Student: The target is a bacterial NIPSNAP protein.

Target sequence: MIIEQRTYDFHPGAIPKFFNIYEETGARELQMRILGNLVGYYMTELGPLNQTVHLWGYASLDDRAARRTALMQEDVWRGFLGQILPLLQRQESKILLPQPFSPIPGKQ

Starting binder sequence: PTVREILEKYGFSEDMIEMFEVLVAIAQEKEEAKEKVKEILREFFKKGGHSEEALQMILDIIDN

Tutor: The structures are modeled, and every effect on binding is predicted from them rather than measured.

Student: What happens when binder Glu29 goes to Asp?

Tutor: Predicted binding is about the same, so the starting design remains the incumbent. Glu29, on the binder's second helix, forms a salt bridge with target Arg78. The shorter Asp makes no lasting contact, which suggests the bridge contributes little.

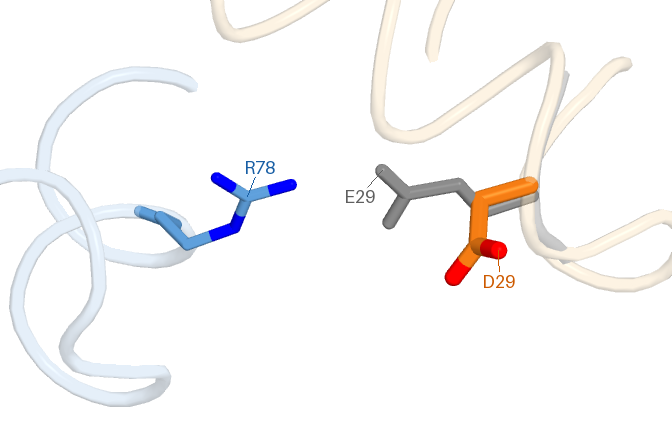
Glu29 to Asp beside target Arg78, with the old side chain gray, the new one orange and target residues blue. These views use one predicted model apiece and draw its polar contacts as dashes; the description keeps to bonds found in a majority of the models.

Student: What about Val22 to Ala with Lys47 to Leu?

Tutor: The pair weakens predicted binding and is dropped. In the incumbent, Val22 on the second helix rests against target Arg78 and Leu81, while Lys47 on the third meets target His11. The variant cannot be placed reliably, and either mutation could be responsible.

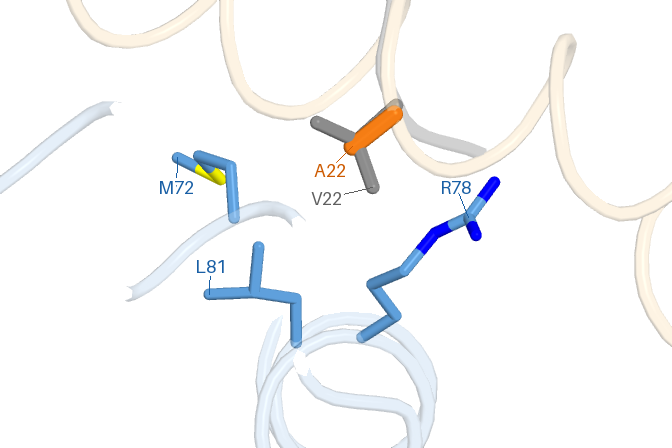
Val22 to Ala near target Met72, Arg78 and Leu81.

Student: And binder Met16 to Asp?

Tutor: Predicted binding is far weaker. Met16, early in the second helix, lies against target Arg90 and Gln91. The variant has no dependable bound model, but a short, charged Asp probably cannot replace methionine's long, nonpolar packing surface.

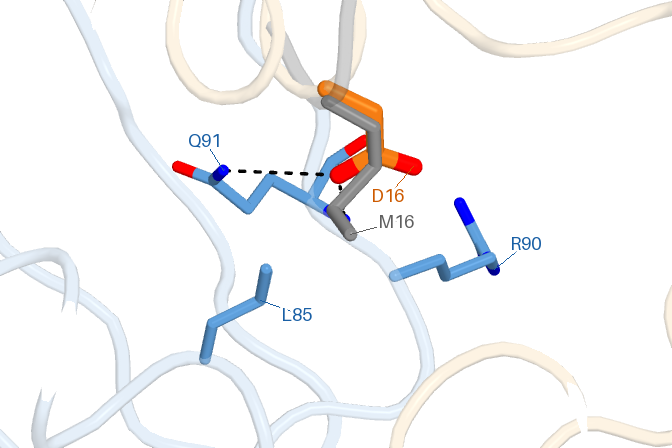
Met16 to Asp with target Leu85, Arg90 and Gln91.

Student: How does binder Ala25 to Leu fare?

Tutor: It gives weaker predicted binding. Ala25, on the second helix, only grazes target Arg78. Leucine might crowd that spot, though the variant's placement is too uncertain to tell.

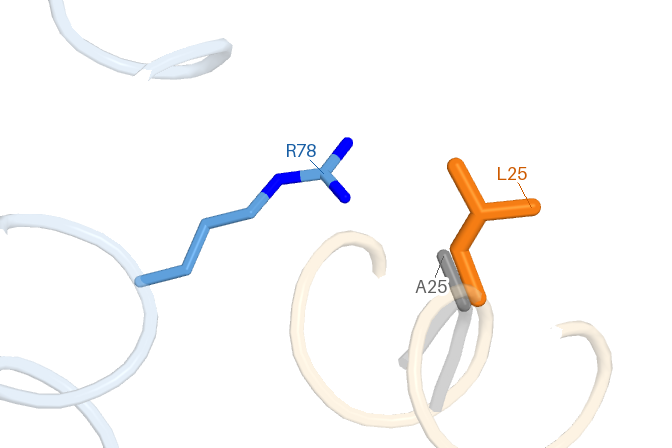
Ala25 to Leu beside target Arg78.

Student: Suppose the binder takes Ile26 to Val and Phe44 to Ala?

Tutor: Predicted binding hardly changes, and neither is kept. On the second helix, Val26 touches target Arg78 as Ile did. On the third, Ala44 retains phenylalanine's contact with target Leu85 but not Pro86, and binder Ile40 loses target Leu85. This patch appears to tolerate some trimming.

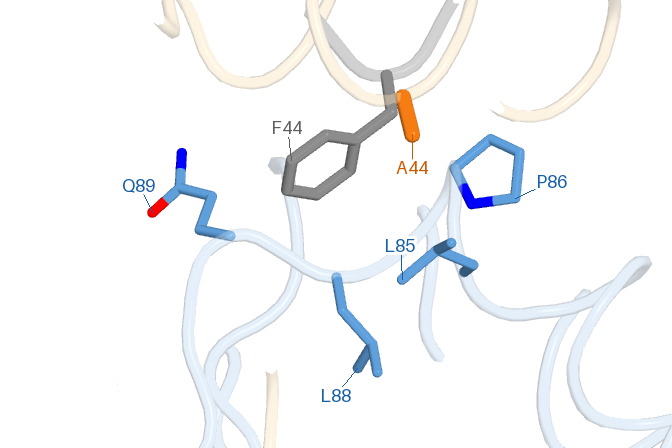
Phe44 to Ala near target Leu85, Pro86, Leu88 and Gln89.

Student: What does binder Glu43 to Ser do?

Tutor: Predicted binding gets weaker. Glu43 leans from the third helix onto target Pro86. Serine may be too short to do that, and it favors helices less, but there is no trustworthy bound structure to check against.

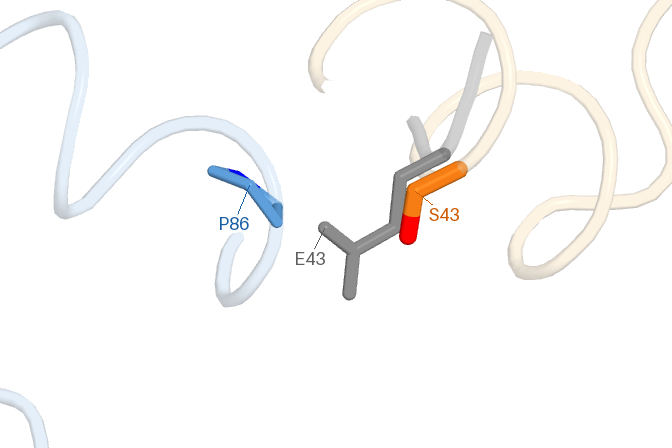
Glu43 to Ser beside target Pro86.

Student: And binder Glu29 to Pro?

Tutor: Binding is predicted to be weaker, with no clear docking arrangement. Asp gives up the salt bridge to target Arg78 at no evident cost, so the likelier trouble is proline itself, which lacks a backbone amide hydrogen and can distort a helix.

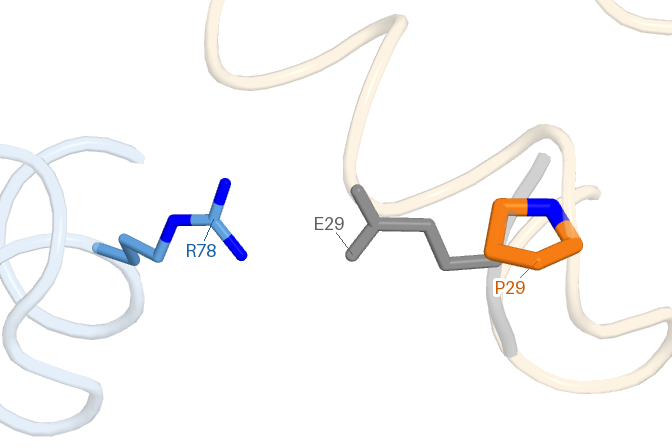
Glu29 to Pro beside target Arg78.

Student: What comes of binder Phe20 to Ile?

Tutor: Predicted binding is stronger, and this variant becomes the incumbent. Phe20, on the second helix, sits against target Leu85, whereas Ile only brushes it. The contacts do not explain the gain.

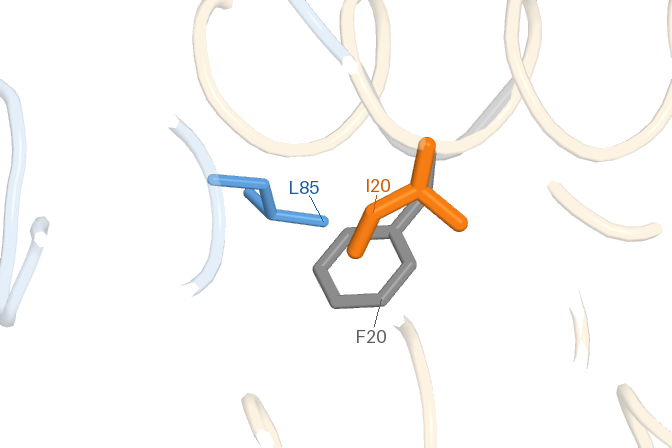
Phe20 to Ile beside target Leu85.

Student: How about Met19 to Ser together with Val22 to Glu?

Tutor: That makes predicted binding far weaker, and no reliable complex emerges. Binder Met19, on the second helix, nestles among target Leu81, Ile84, Leu85 and Leu88, and binder Val22 meets target Arg78 and Leu81. Polar replacements probably suit this largely hydrophobic patch poorly, though their effects cannot be separated.

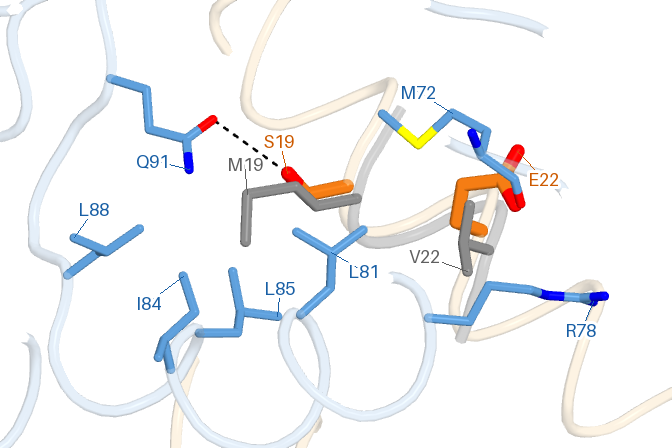
Met19 to Ser and Val22 to Glu, with target residues including Arg78, Leu81, Ile84, Leu85 and Leu88.

Student: What if binder Lys47 goes to Glu?

Tutor: The result is weaker predicted binding, so Lys stays. It rests on target His11, while Glu only skims target His11 and Pro86. Lost reach may matter, as may the reversed charge.

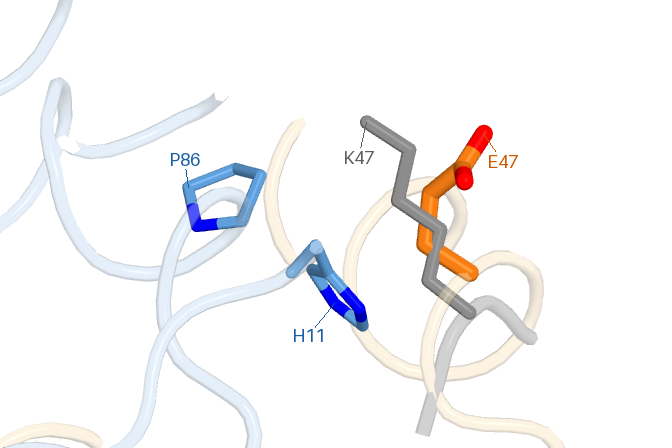
Lys47 to Glu near target His11 and Pro86.

Student: And Ser13 to Glu with Ile26 to Phe?

Tutor: Together they make predicted binding stronger, and both join Ile20 in the incumbent. In a binder loop, position 13 trades a hydrogen bond to the backbone of target Gln91 for a salt bridge with target Arg90. The broad ring of binder Phe26 covers target Asp75, Arg78 and Gly79, where Ile meets only the arginine. Elsewhere, binder Val22 gains target Met72, binder Leu23 gains target Leu81, and binder Asp15 makes a backbone hydrogen bond to target Gln91. Neither mutation can take the credit alone.

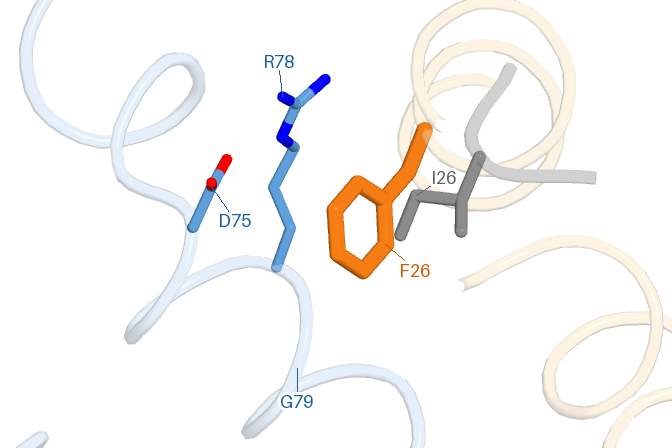
Ile26 to Phe with target Asp75, Arg78 and Gly79.

Student: What is the effect of binder Val22 to Trp?

Tutor: Predicted binding is stronger again, so Trp is carried forward. It keeps valine's contacts with target Met72 and Leu81 and exchanges target Arg78 for Arg68, perhaps helped by the reach of its large ring. Binder Ile20 also settles onto target Leu85, and binder Lys47 hydrogen-bonds to the backbone of target Pro86, while binder Met16 loses target Gln91.

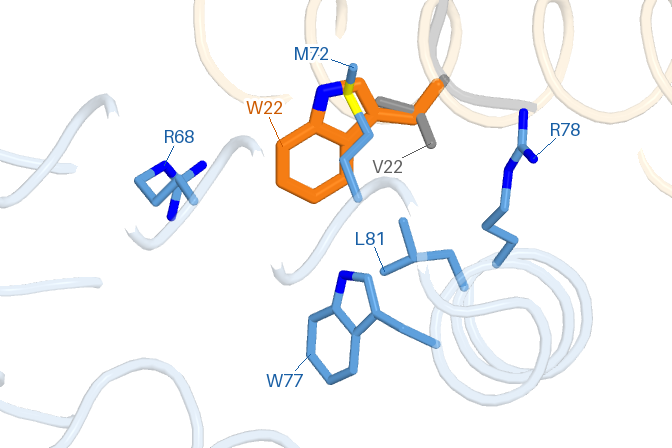
Val22 to Trp among target Arg68, Met72, Trp77, Arg78 and Leu81.

Student: And binder Leu23 to His?

Tutor: Far weaker binding is predicted. Leu23, on the second helix, fits against target Leu81, Gly82 and Leu85. The variant's position is unresolved, but a polar ring plausibly fits badly where a glycine between leucines offers a snug, nonpolar surface.

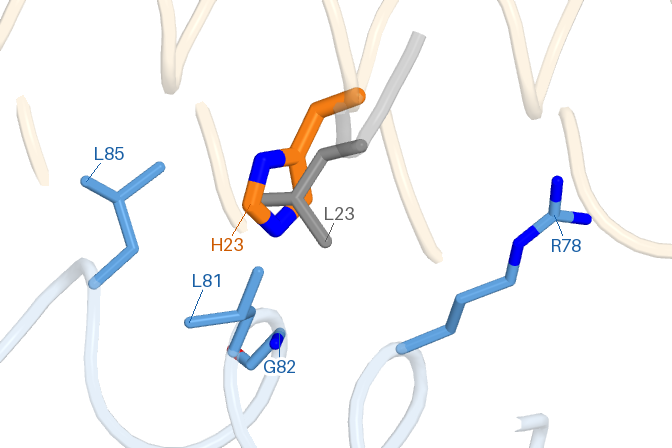
Leu23 to His near target Arg78, Leu81, Gly82 and Leu85.

Student: How does binder Asp15 to Tyr turn out?

Tutor: Predicted binding is much weaker. From the second helix, Asp15 forms a salt bridge with target Arg6, hydrogen-bonds to target Gln91 and Ser93, and touches target Glu92. Tyr instead lies against target Arg90 and Gln91 and hydrogen-bonds to the backbone of target Gln89 and Arg90. Binder Met16, Glu18 and Ile20 lose their respective contacts with target Arg90, Arg68 and Leu85, suggesting that the bulky ring disturbs the wider fit.

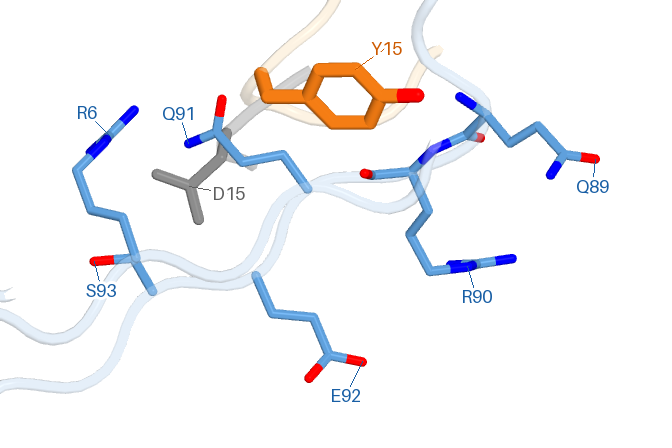
Asp15 to Tyr with target Arg6 and Gln89 through Ser93.

Student: What about binder Phe26 to Gln?

Tutor: It leaves predicted binding far weaker, without a credible bound arrangement. In the incumbent, Phe26 presses against target Arg78. Ile and Val also make that contact, so the arginine seems to favor a nonpolar surface here over a polar amide.

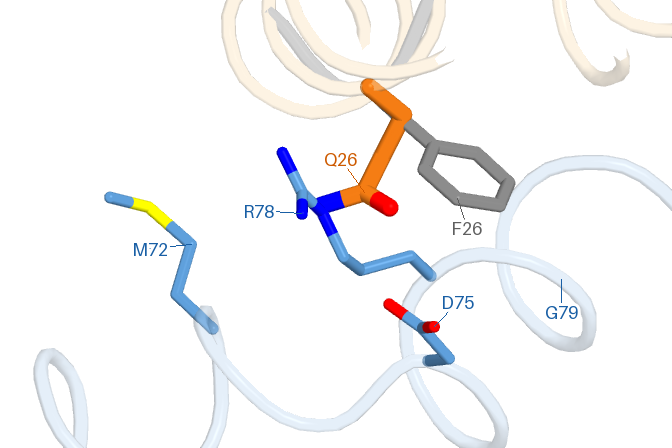
Phe26 to Gln, overlaid on the incumbent's pose, with target Met72, Asp75, Arg78 and Gly79.

Student: And binder Asp15 to Ala?

Tutor: Predicted binding is stronger, making this the incumbent. Ala gives up the salt bridge to target Arg6 and the hydrogen bonds, yet stays against target Gln91 and Glu92. Binder Glu13 gains a hydrogen bond to the backbone of target Gln91, and binder Met16 touches that residue again. Given the Tyr result, small size may matter more than polar bonds, which must repay the cost of shedding water.

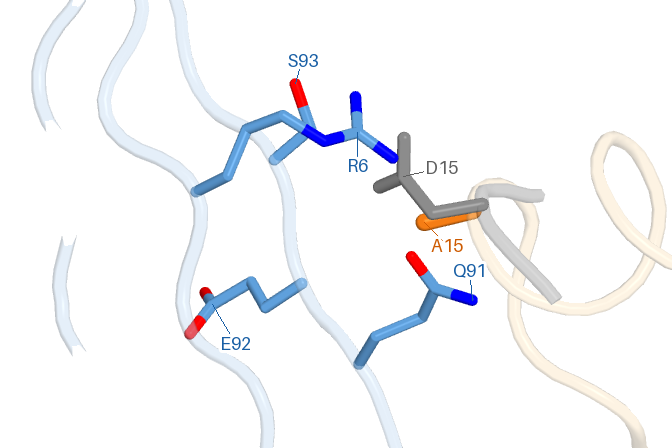
Asp15 to Ala near target Arg6, Gln91, Glu92 and Ser93.

Student: What happens with Glu18 to Arg and Ile40 to Val?

Tutor: Predicted binding stays about level, so the incumbent stands. On the binder's second helix, Arg18 loses glutamate's salt bridge to target Arg68 and finds no stable partner. On the third, Val40 keeps target Gly82 and Pro86 but loses Leu85. Binder Met19 also loses target Leu81 and Leu85, and binder Trp22 loses target Arg68. Why these losses cost so little is unclear.

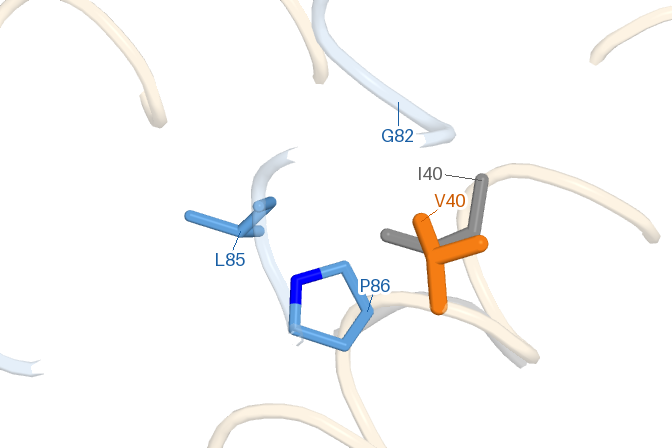
Ile40 to Val with target Gly82, Leu85 and Pro86.

Student: And Trp22 to Val with Ile40 to Asn?

Tutor: This variant has stronger predicted binding, and both mutations are kept. Binder Trp22 touches target Arg68 and Met72, whereas Val meets target Met72, Arg78 and Leu81. Binder Asn40 retains target Gly82 but releases Leu85 and Pro86. Binder Phe26 gains target Asp75, while binder Glu18 loses its bridge to target Arg68 and binder Met19 loses target Leu85. Trp outperforms Val in the earlier comparison, so the gain may come from Asn40 or the changed surroundings; no variant isolates the cause.

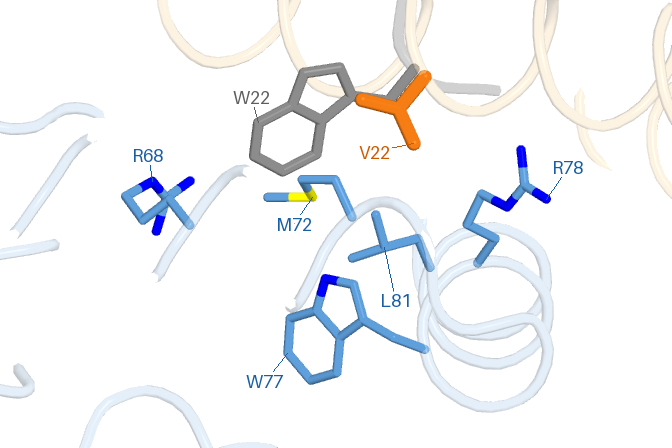
Trp22 to Val among target Arg68, Met72, Trp77, Arg78 and Leu81.

Student: Which design is best overall?

Tutor: That latest incumbent, with far stronger predicted binding than the start and a confidently modeled interface. It carries Ser13 to Glu, Asp15 to Ala, Phe20 to Ile, Ile26 to Phe and Ile40 to Asn.

Its sequence: PTVREILEKYGFEEAMIEMIEVLVAFAQEKEEAKEKVKENLREFFKKGGHSEEALQMILDIIDN

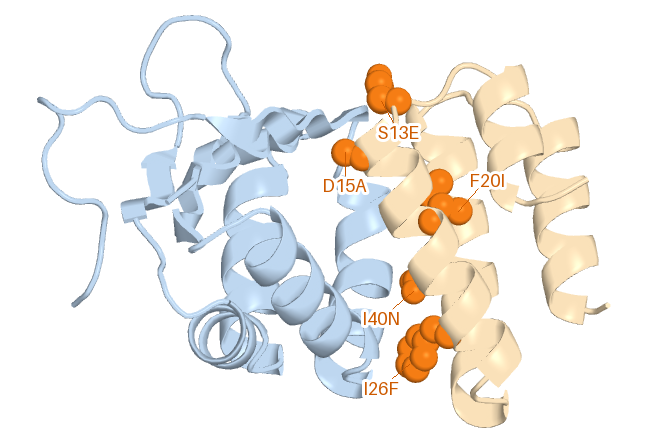
The whole final complex, with the target pale blue, the binder pale orange and side chains that differ from the start as orange spheres.

Student: So what does this target want from a binder?

Tutor: The predictions favor a nonpolar face on the binder's second helix. Met19 and Leu23 cover the target's patch around Leu81, supported by binder Ile20 and, depending on context, Val or Trp at 22. Binder Phe26 lies over target Arg78. Against the target's strand at Arg90 to Glu92, the favored binder residues are a small Ala15, a long Met16 and an acidic Glu13, though Glu13 and Phe26 are introduced only as a pair.

On the binder's third helix, the long side chains of Glu43 and Lys47 seem worth keeping for target Pro86 and His11, while binder positions 40 and 44 tolerate change in the combinations tried. Salt bridges from binder positions 15, 18 and 29 appear dispensable. The predictions argue against bulk at binder positions 15 and 25, proline at 29, and polar replacements at 16, 23, 26, or 19 and 22 together.